# Side-chain substitutions in a minibinder against a CoA-binding protein

Target, a CoA-binding protein from Actinomycetota (possibly one domain of it): MRTRPPIKELRRIYEESRTIAVVGASPDPNKRANVVPAYLKDQGYRIIPVNPNHDEVLGEMCYPSLLEVPDPVDVVDVFRPPIDCPDVARKAVGIGAKVLWLQLGILSDEAAHIAADGGLAFVEDHCIGQMHAMLGLGPGPVHDG

Starting binder, 63 residues: MSEEEREREEHRRRQLKGLKEVLNSKKISREFKKQFFENALEFFEEFDLGEEFRKAKREFEKQ

Predicted starting complex, target first:
């Protein structure tokens, strides 16, 4: 079952967020885990890549775990298999993130439950970059006001 | 017009603006555009913008 907030809530998420941690970020420019965060970075979001297999992604220092990210995170954007998502959800709750977003093709009922229990907005099986573009938010973080 | 209809019309307007931006922006990578046009039809059809999406996709494929 797909979980998506109403359009009005999605707009609020994009407008109020500044920092997006990307779990499973990739340096390969042909992968969604690179292309999507590159788009968001060009739109003015701060991107914090999280992947234990890389030191740098998109010109940003890459952290091995969400728990090691030194700054507040608004959105945790996940490019990991469903089996990994509950652990990511627990960490997202633990660091005080506001949104857990599972990318296109990634669904986890357990992660949804963990997010809900921790008070996080939850999205799954949608692309955060494509949704931003589809909503007509344009360049830079949008202050719709 | 009801509030629900007004919100839908505002969303449709913004969604069309977003479609034109993806099609025409020089700052958006071709790989992002390709993935967008491969995957977003259903969302456009949800708001009765499927024909607009298909037209934009055909234009993208000519670039």

The site comprised the target's helical residues Ile7, Lys8 and Arg11, a helical face running from Arg32 to Asp42, and the helix from Gly129 to Leu135, with loop residues such as Arg4 and Leu104 around them. The binder met it with helix 1, helix 2 and the loop between them. All structures and binding effects described here were computed, and none was measured. Each trial was built on the parent, the best design up to that point, and compared with it.

## Helix 2 and its flanking contacts

In trial 1, Gln35→Leu raised predicted affinity. The binder's glutamine had rested against target Arg32 and made a backbone hydrogen bond with target Gln130. Leucine stayed against Arg32 and also reached target Cys127, while the bond to Gln130 passed to binder Phe36. The added nonpolar contact may have accounted for the gain. This design became the parent.

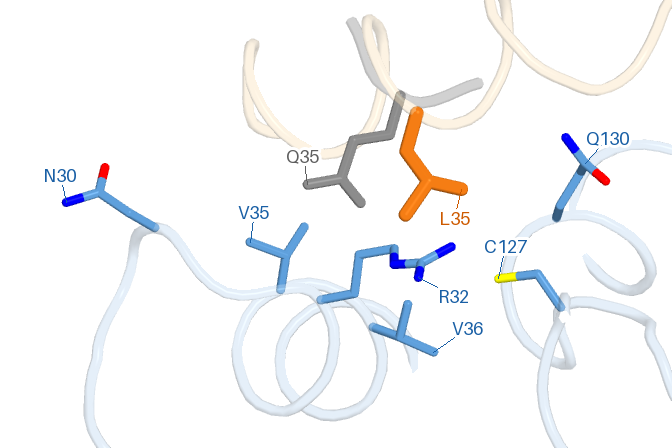
Gln35→Leu near target Arg32, Cys127 and Gln130, with the old side chain gray, the new one orange and target residues blue. Each close-up shows one of several predicted models, with close polar atoms joined by dashes; only those that persist from model to model count as bonds in the text.

Trial 2 made Phe32→Met, and predicted affinity was much lower. The binder's ring had lain against target Val35, Tyr39, Gly129 and Ala133. Methionine no longer reached Ala133, and binder Phe36 stopped leaning on target Gln130. A thin, flexible chain probably filled this hydrophobic patch less well than a broad, rigid ring.

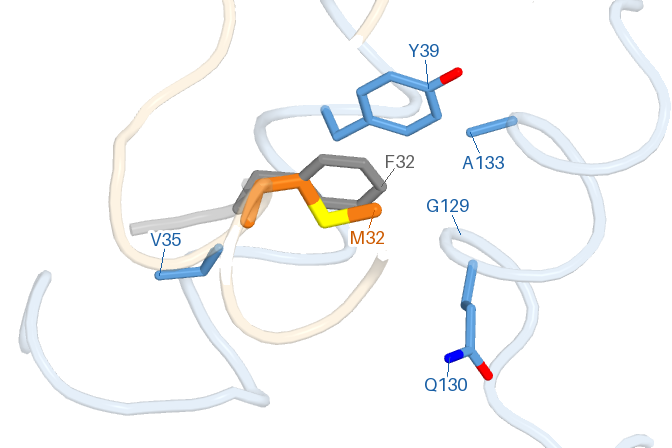
Phe32→Met among target Val35, Tyr39, Gly129 and Ala133.

Trial 3 combined Gln15→Ile, Lys17→Leu, Gly18→Trp and Glu46→Tyr, for a large drop in predicted affinity. In the parent, binder Gln15 had touched target Met134, Lys17 and Gly18 had grazed target Gly136, and Glu46 had formed a salt bridge with target Arg4. The variant could not be placed reliably on the target. Crowding by tryptophan and removal of the acid were both possible causes.

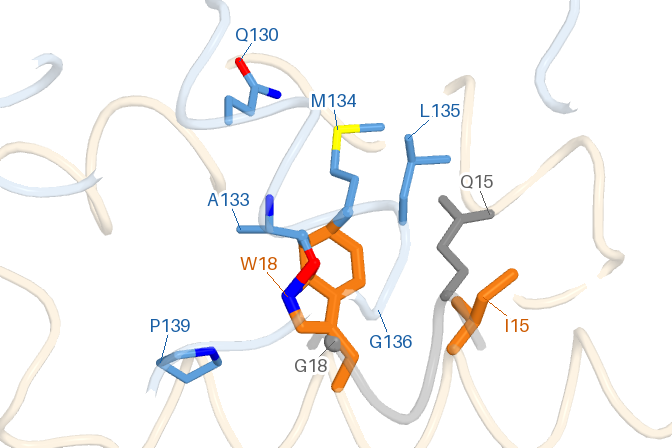
Gly18→Trp and Gln15→Ile beside target Ala133, Met134 and Gly136.

With Glu7→Gln, Gly18→Ser, Phe36→Trp and Phe43→Asn in trial 4, predicted affinity fell sharply. The binder's new serine hydrogen-bonded to the backbone of target Ala133 and Met134, and tryptophan kept the neighbours Phe36 had had. However, Gln7 gave up the salt bridge to target Lys8, and Asn43 retained target Met134 but lost His126 and Met131. These losses may have outweighed the new hydrogen bonding.

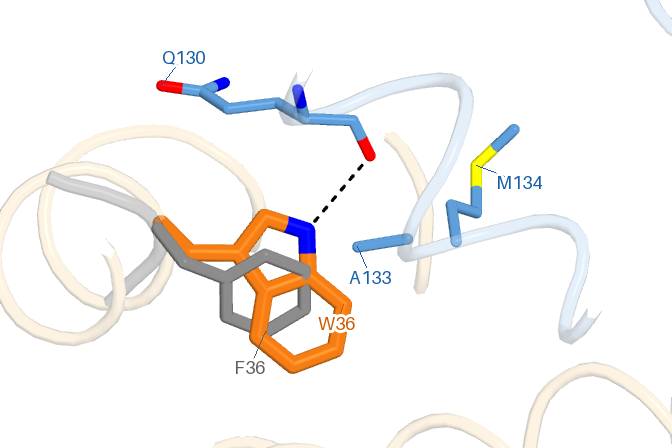
Phe36→Trp against target Gln130, Ala133 and Met134.

Glu21→Ser, Lys27→Tyr, Phe32→Leu and Leu35→Pro, in trial 5, gave far lower predicted affinity. No dependable binding arrangement emerged. Binder Glu21 and Lys27 had made little or no contact, so suspicion fell on helix 2. Leucine removed the ring beside target Val35 and Tyr39, and proline, which lacks a backbone NH, could have distorted the helix next to target Arg32.

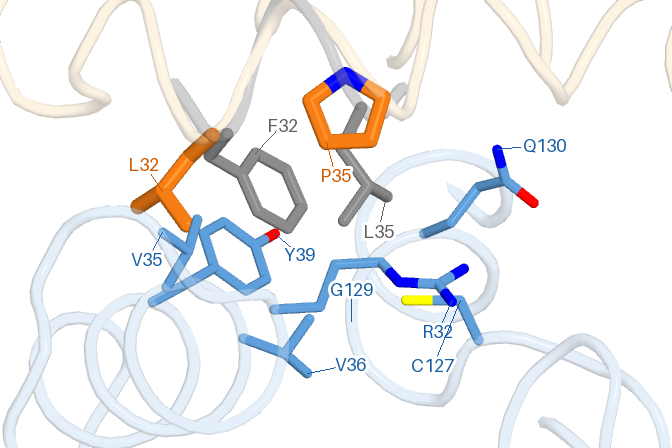
Phe32→Leu and Leu35→Pro, overlaid on the parent's pose, near target Arg32, Val35 and Tyr39.

Trial 6 introduced Ile28→Val, Ser29→Phe, Glu31→Asp and Phe44→Glu. Predicted affinity was much lower, and the binder's position was uncertain. In the parent, its Ile28 had met target Tyr39, Glu31 and more faintly Ser29 had met target Val35, and Phe44 had covered target Met134. A charge beside that methionine may have been costly, as may the reshaped loop.

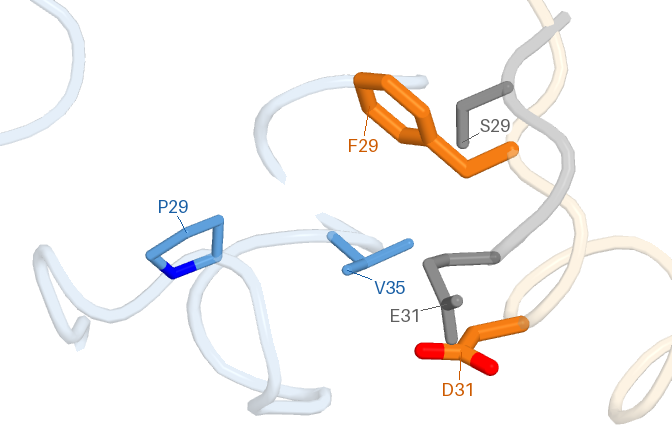
Glu31→Asp and Ser29→Phe near target Pro29 and Val35.

In trial 7, Arg14→Tyr, Ile28→Val, Phe32→Leu and Phe36→Arg lowered predicted affinity greatly and left no trustworthy model of the complex. Tyrosine removed a like-charge pairing with target Arg11, and valine shortened the side chain facing target Tyr39. The likelier damage came from losing both rings over target Ala133, with a charged arginine taking the place beside target Met134.

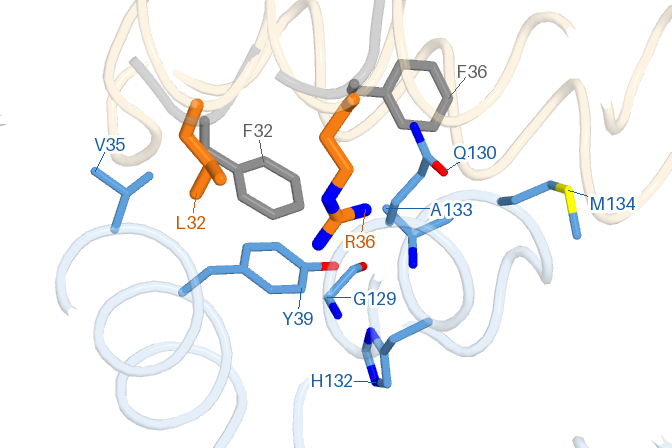
Phe36→Arg and Phe32→Leu, overlaid on the parent's pose, near target Val35, Tyr39, Ala133 and Met134.

Trial 8 tested Phe32→Glu alone, and predicted affinity dropped steeply. The binder no longer had a well-defined placement. The patch formed by target Val35, Tyr39, Gly129 and Ala133 offered no positive partner for a carboxylate, which would be costly to strip of water. As with methionine, the result suggested that the ring itself mattered.

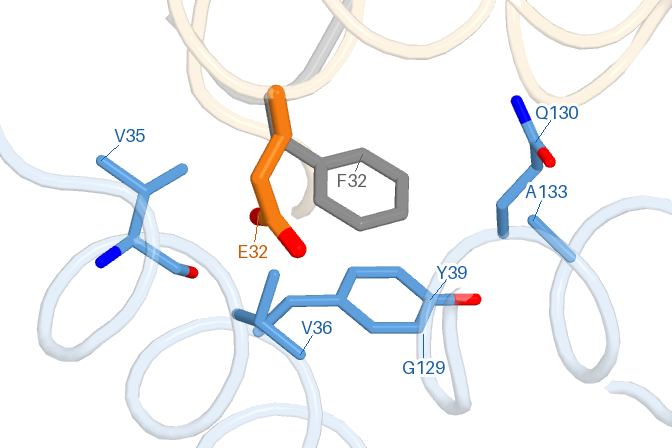
Phe32→Glu, overlaid on the parent's pose, among target Val35, Tyr39, Gly129 and Ala133.

Glu31→Asp, in trial 9, left predicted affinity about the same. The shorter acid still touched target Val35. Contacts from binder Leu35 to target Cys127 and from binder Phe47 to target Ile7 disappeared at no evident cost, which cautioned against reading much into either. Aspartate here was therefore unlikely to explain trial 6 by itself. The parent was kept.

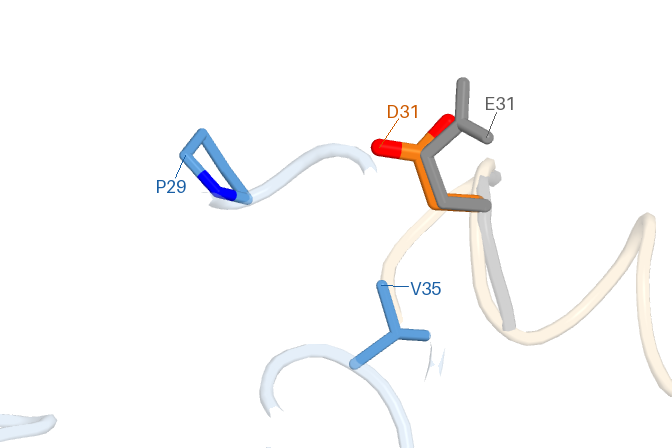
Glu31→Asp beside target Pro29 and Val35.

Trial 10, Asn39→Met, gave lower predicted affinity. Both binder side chains lay against target Leu104, so the longer, less polar one found no new partner. Binder Leu35 lost target Cys127, and binder Phe36 lost its backbone hydrogen bond with target Gln130. Methionine may have nudged helix 2, though these contacts explained the drop only weakly.

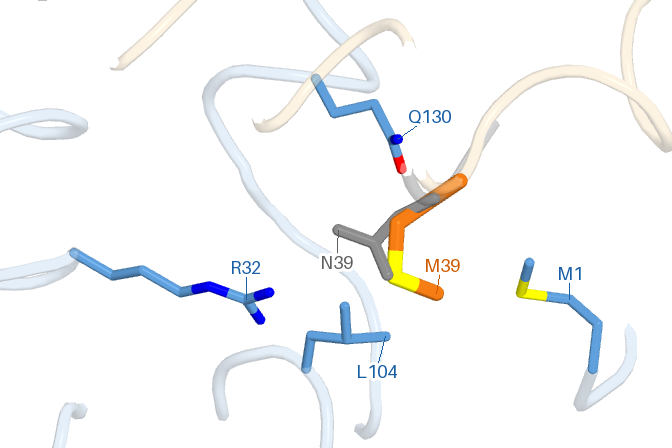
Asn39→Met near target Arg32, Leu104 and Gln130.

## The Arg11 edge and the methionine patch

In trial 11, Arg14→Gln produced essentially no change in predicted affinity. Glutamine stayed against target Arg11 without the clash of positive charges. Binder His11 gained a hydrogen bond to that arginine, and binder Glu38 a salt bridge with target Arg32. These favourable-looking contacts brought no clear benefit, perhaps because exposed polar groups interact nearly as well with water. The substitution was not carried forward.

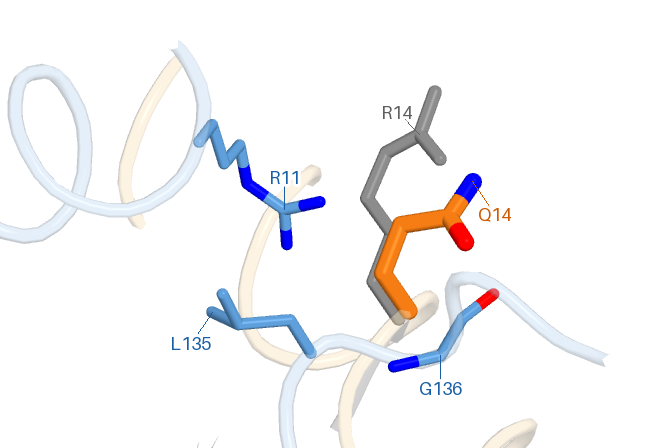
Arg14→Gln beside target Arg11, Leu135 and Gly136.

Trial 12 brought together Glu7→Tyr, Phe32→Gln, Phe36→Tyr and Phe44→Trp. Predicted affinity was far lower, with no credible docking of the binder. The set removed the acid paired with target Lys8, enlarged both rings on target Met134, and put a polar amide against target Val35 and Tyr39. Judging from the single substitutions of binder Phe32, that last change could have sufficed.

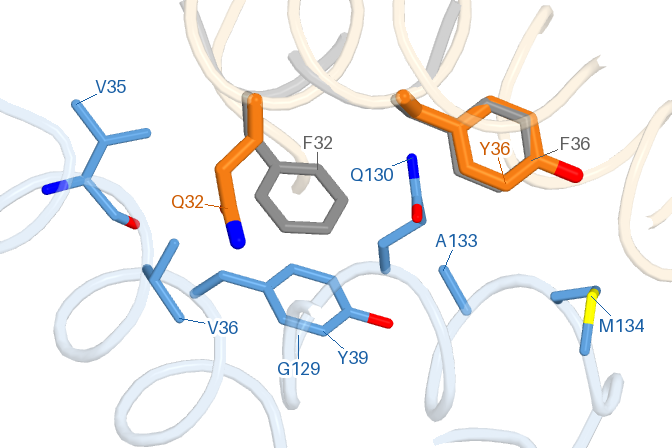
Phe32→Gln and Phe36→Tyr, overlaid on the parent's pose, near target Val35, Tyr39, Ala133 and Met134.

For Gly18→Leu, Glu21→Gln, Asn39→Thr and Phe43→Gln in trial 13, predicted affinity was again much lower. The complex was too uncertain to yield new contacts. Binder Phe43 had covered target His126, Met131 and Met134, a largely nonpolar surface that glutamine probably suited poorly. Added bulk near target Gly136, or a β-branched threonine within helix 2, could also have contributed.

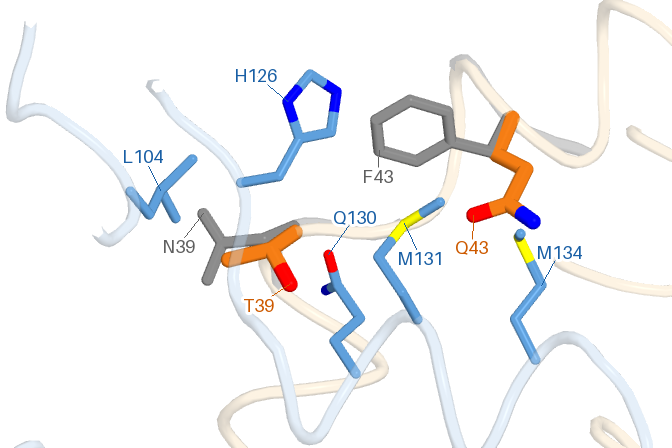
Phe43→Gln and Asn39→Thr, overlaid on the parent's pose, near target Leu104, His126, Met131 and Met134.

Trial 14 made Arg14→Asn, Phe43→Val, Phe44→Ile and Glu46→Ser, and predicted affinity fell a long way. The binder's Asn14 only brushed target Arg11 and its surroundings. Val43 and Ile44 stayed on target Met134, but Val43 fell short of target His126, and Ser46 could not sustain the salt bridge with target Arg4. Smaller side chains seemed to cover the site less fully, although no one substitution was isolated.

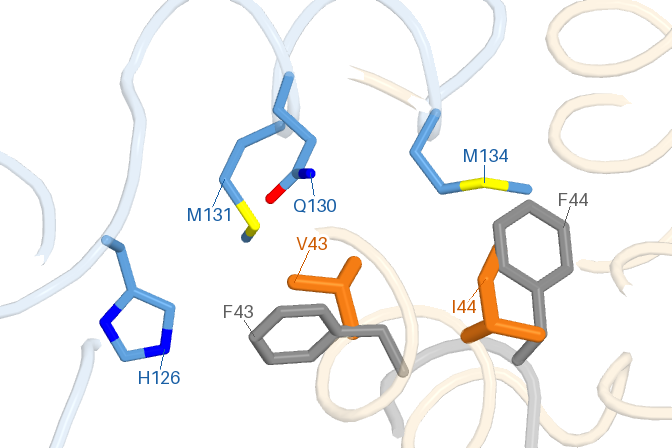
Phe43→Val and Phe44→Ile near target His126, Met131 and Met134.

Arg14→Trp lowered predicted affinity in trial 15. The indole rested on target Arg11 and removed the like-charge pairing, but binder Phe36 lost touch with target Gln130, and binder Phe47 with target Ile7. Since glutamine had been tolerated here, bulk was a more plausible cause than loss of the positive charge.

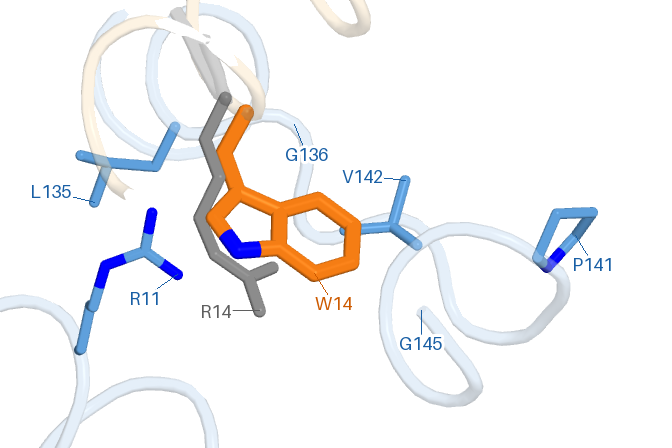
Arg14→Trp near target Arg11, Leu135 and Gly136.

Trial 16 combined Arg14→Asp, Glu31→Ala, Ala40→Leu and Phe44→Tyr, and predicted affinity was higher. The binder's Asp14 turned the repulsion with target Arg11 into a salt bridge. Ala31, Leu40 and Tyr44 kept their target partners, Val35, Gln130 and Met134 respectively. Binder Lys17 gained a hydrogen bond to the backbone of target Gly136, while binder Leu35 traded target Cys127 for Val35 and binder Phe36 let go of Gln130. The charge reversal was an appealing explanation, but it was not tested alone. All four substitutions entered the parent.

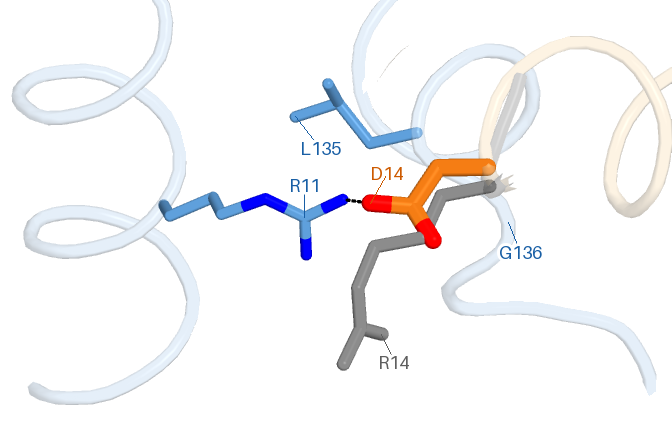
Arg14→Asp facing target Arg11, with Leu135 and Gly136 nearby.

## Around target Arg32 and Gln130

In trial 17, Phe36→Tyr, Asn39→Leu, Tyr44→Phe and Glu46→Asp gave much lower predicted affinity. The binder shifted on the target. Its residues 36 and 44 both left target Met134, Leu39 moved from target Leu104 to Cys127 and Gln130, and Asp46 lost target Arg4. Binder Asp14 swapped target Arg11 for Arg4, and the Glu7 salt bridge to target Lys8 broke. Phenylalanine at 44 had served in earlier parents, so the other substitutions were the likelier causes.

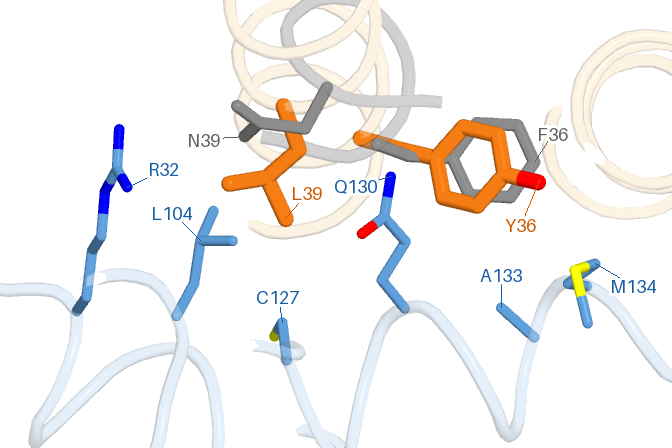
Asn39→Leu and Phe36→Tyr near target Leu104, Cys127, Gln130 and Met134.

Trial 18 introduced Glu10→Arg, His11→Asn, Leu35→Asn and Asn39→Asp, which raised predicted affinity. The binder's Asp39 kept target Leu104 and added a salt bridge with target Arg32 and a hydrogen bond to target Gln130. Asn35 stayed against Arg32 and made a backbone hydrogen bond with Gln130, showing that this position need not be hydrophobic. Asn11 kept target Ile7 and hydrogen-bonded to target Arg11, although Arg10 brought a like charge close to that arginine. The polar network probably helped, but the credit belonged to the whole set, which became the parent.

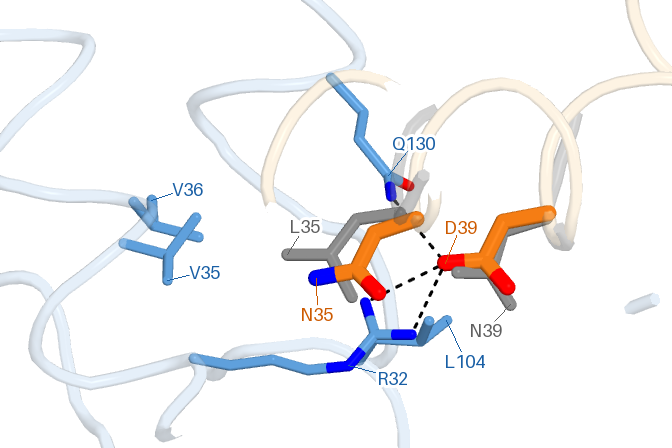
Leu35→Asn and Asn39→Asp near target Arg32, Leu104 and Gln130.

With Glu7→Lys, Arg10→Leu, Glu38→Leu and Leu40→Met in trial 19, predicted affinity was far lower. The binder moved, and its residues 7, 10 and 38 had no lasting target contact, although Met40 reached beyond target Gln130 to Met131 and Met134. Removing acids near target Lys8 and Arg32 may have weakened the attraction to this positively charged rim.

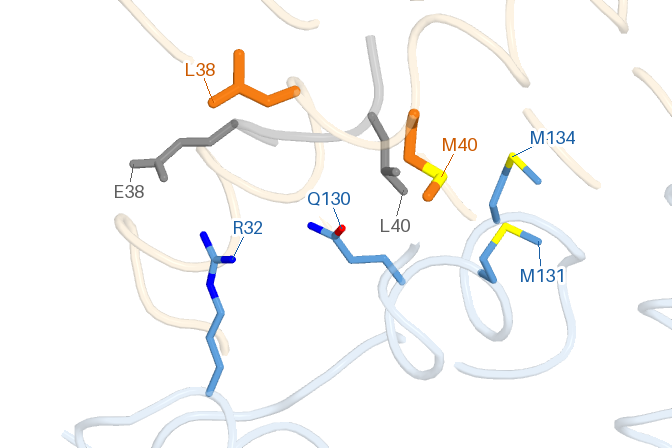
Leu40→Met and Glu38→Leu near target Arg32, Gln130, Met131 and Met134.

## What the target favoured

The best design was that of trial 18. Its predicted affinity was much higher than the starting binder's, and its interface was modelled with confidence. Relative to the start, it carried Arg10, Asn11, Asp14, Ala31, Asn35, Asp39, Leu40 and Tyr44.

Final binder: MSEEERERERNRRDQLKGLKEVLNSKKISRAFKKNFFEDLLEFYEEFDLGEEFRKAKREFEKQ

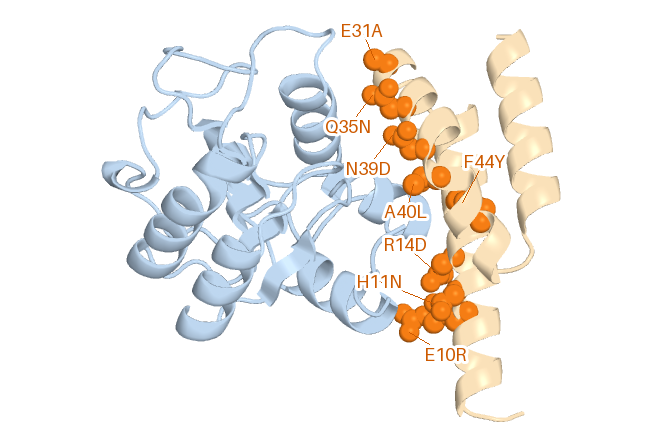
The final complex, with the target pale blue, the binder pale orange and side chains that differ from the start as orange spheres.

The predictions favoured an aromatic core on helix 2. The clearest case was binder Phe32, over target Val35, Tyr39, Gly129 and Ala133, where even methionine was much worse. Binder Phe36, Phe43 and an aromatic at 44 covered the surface around target Met134, with Ile28 on target Tyr39 and Phe47 on target Ile7 at the margins. Every variant altering Phe36 or Phe43 fared much worse, though always alongside other substitutions.

Around that core, the predictions favoured acids facing the target's basic residues: binder Asp14 at Arg11, Asp39 at Arg32, Glu46 at Arg4 and Glu7 near Lys8. This evidence also came from combined substitutions. Binder position 31 was permissive, and position 35 accepted leucine or, in a polar setting, asparagine. The changes to avoid, on these predictions, were smaller or polar replacements for the core rings, tryptophan at 14, methionine at 39, and probably proline within helix 2 or removal of the acids at 7 and 46.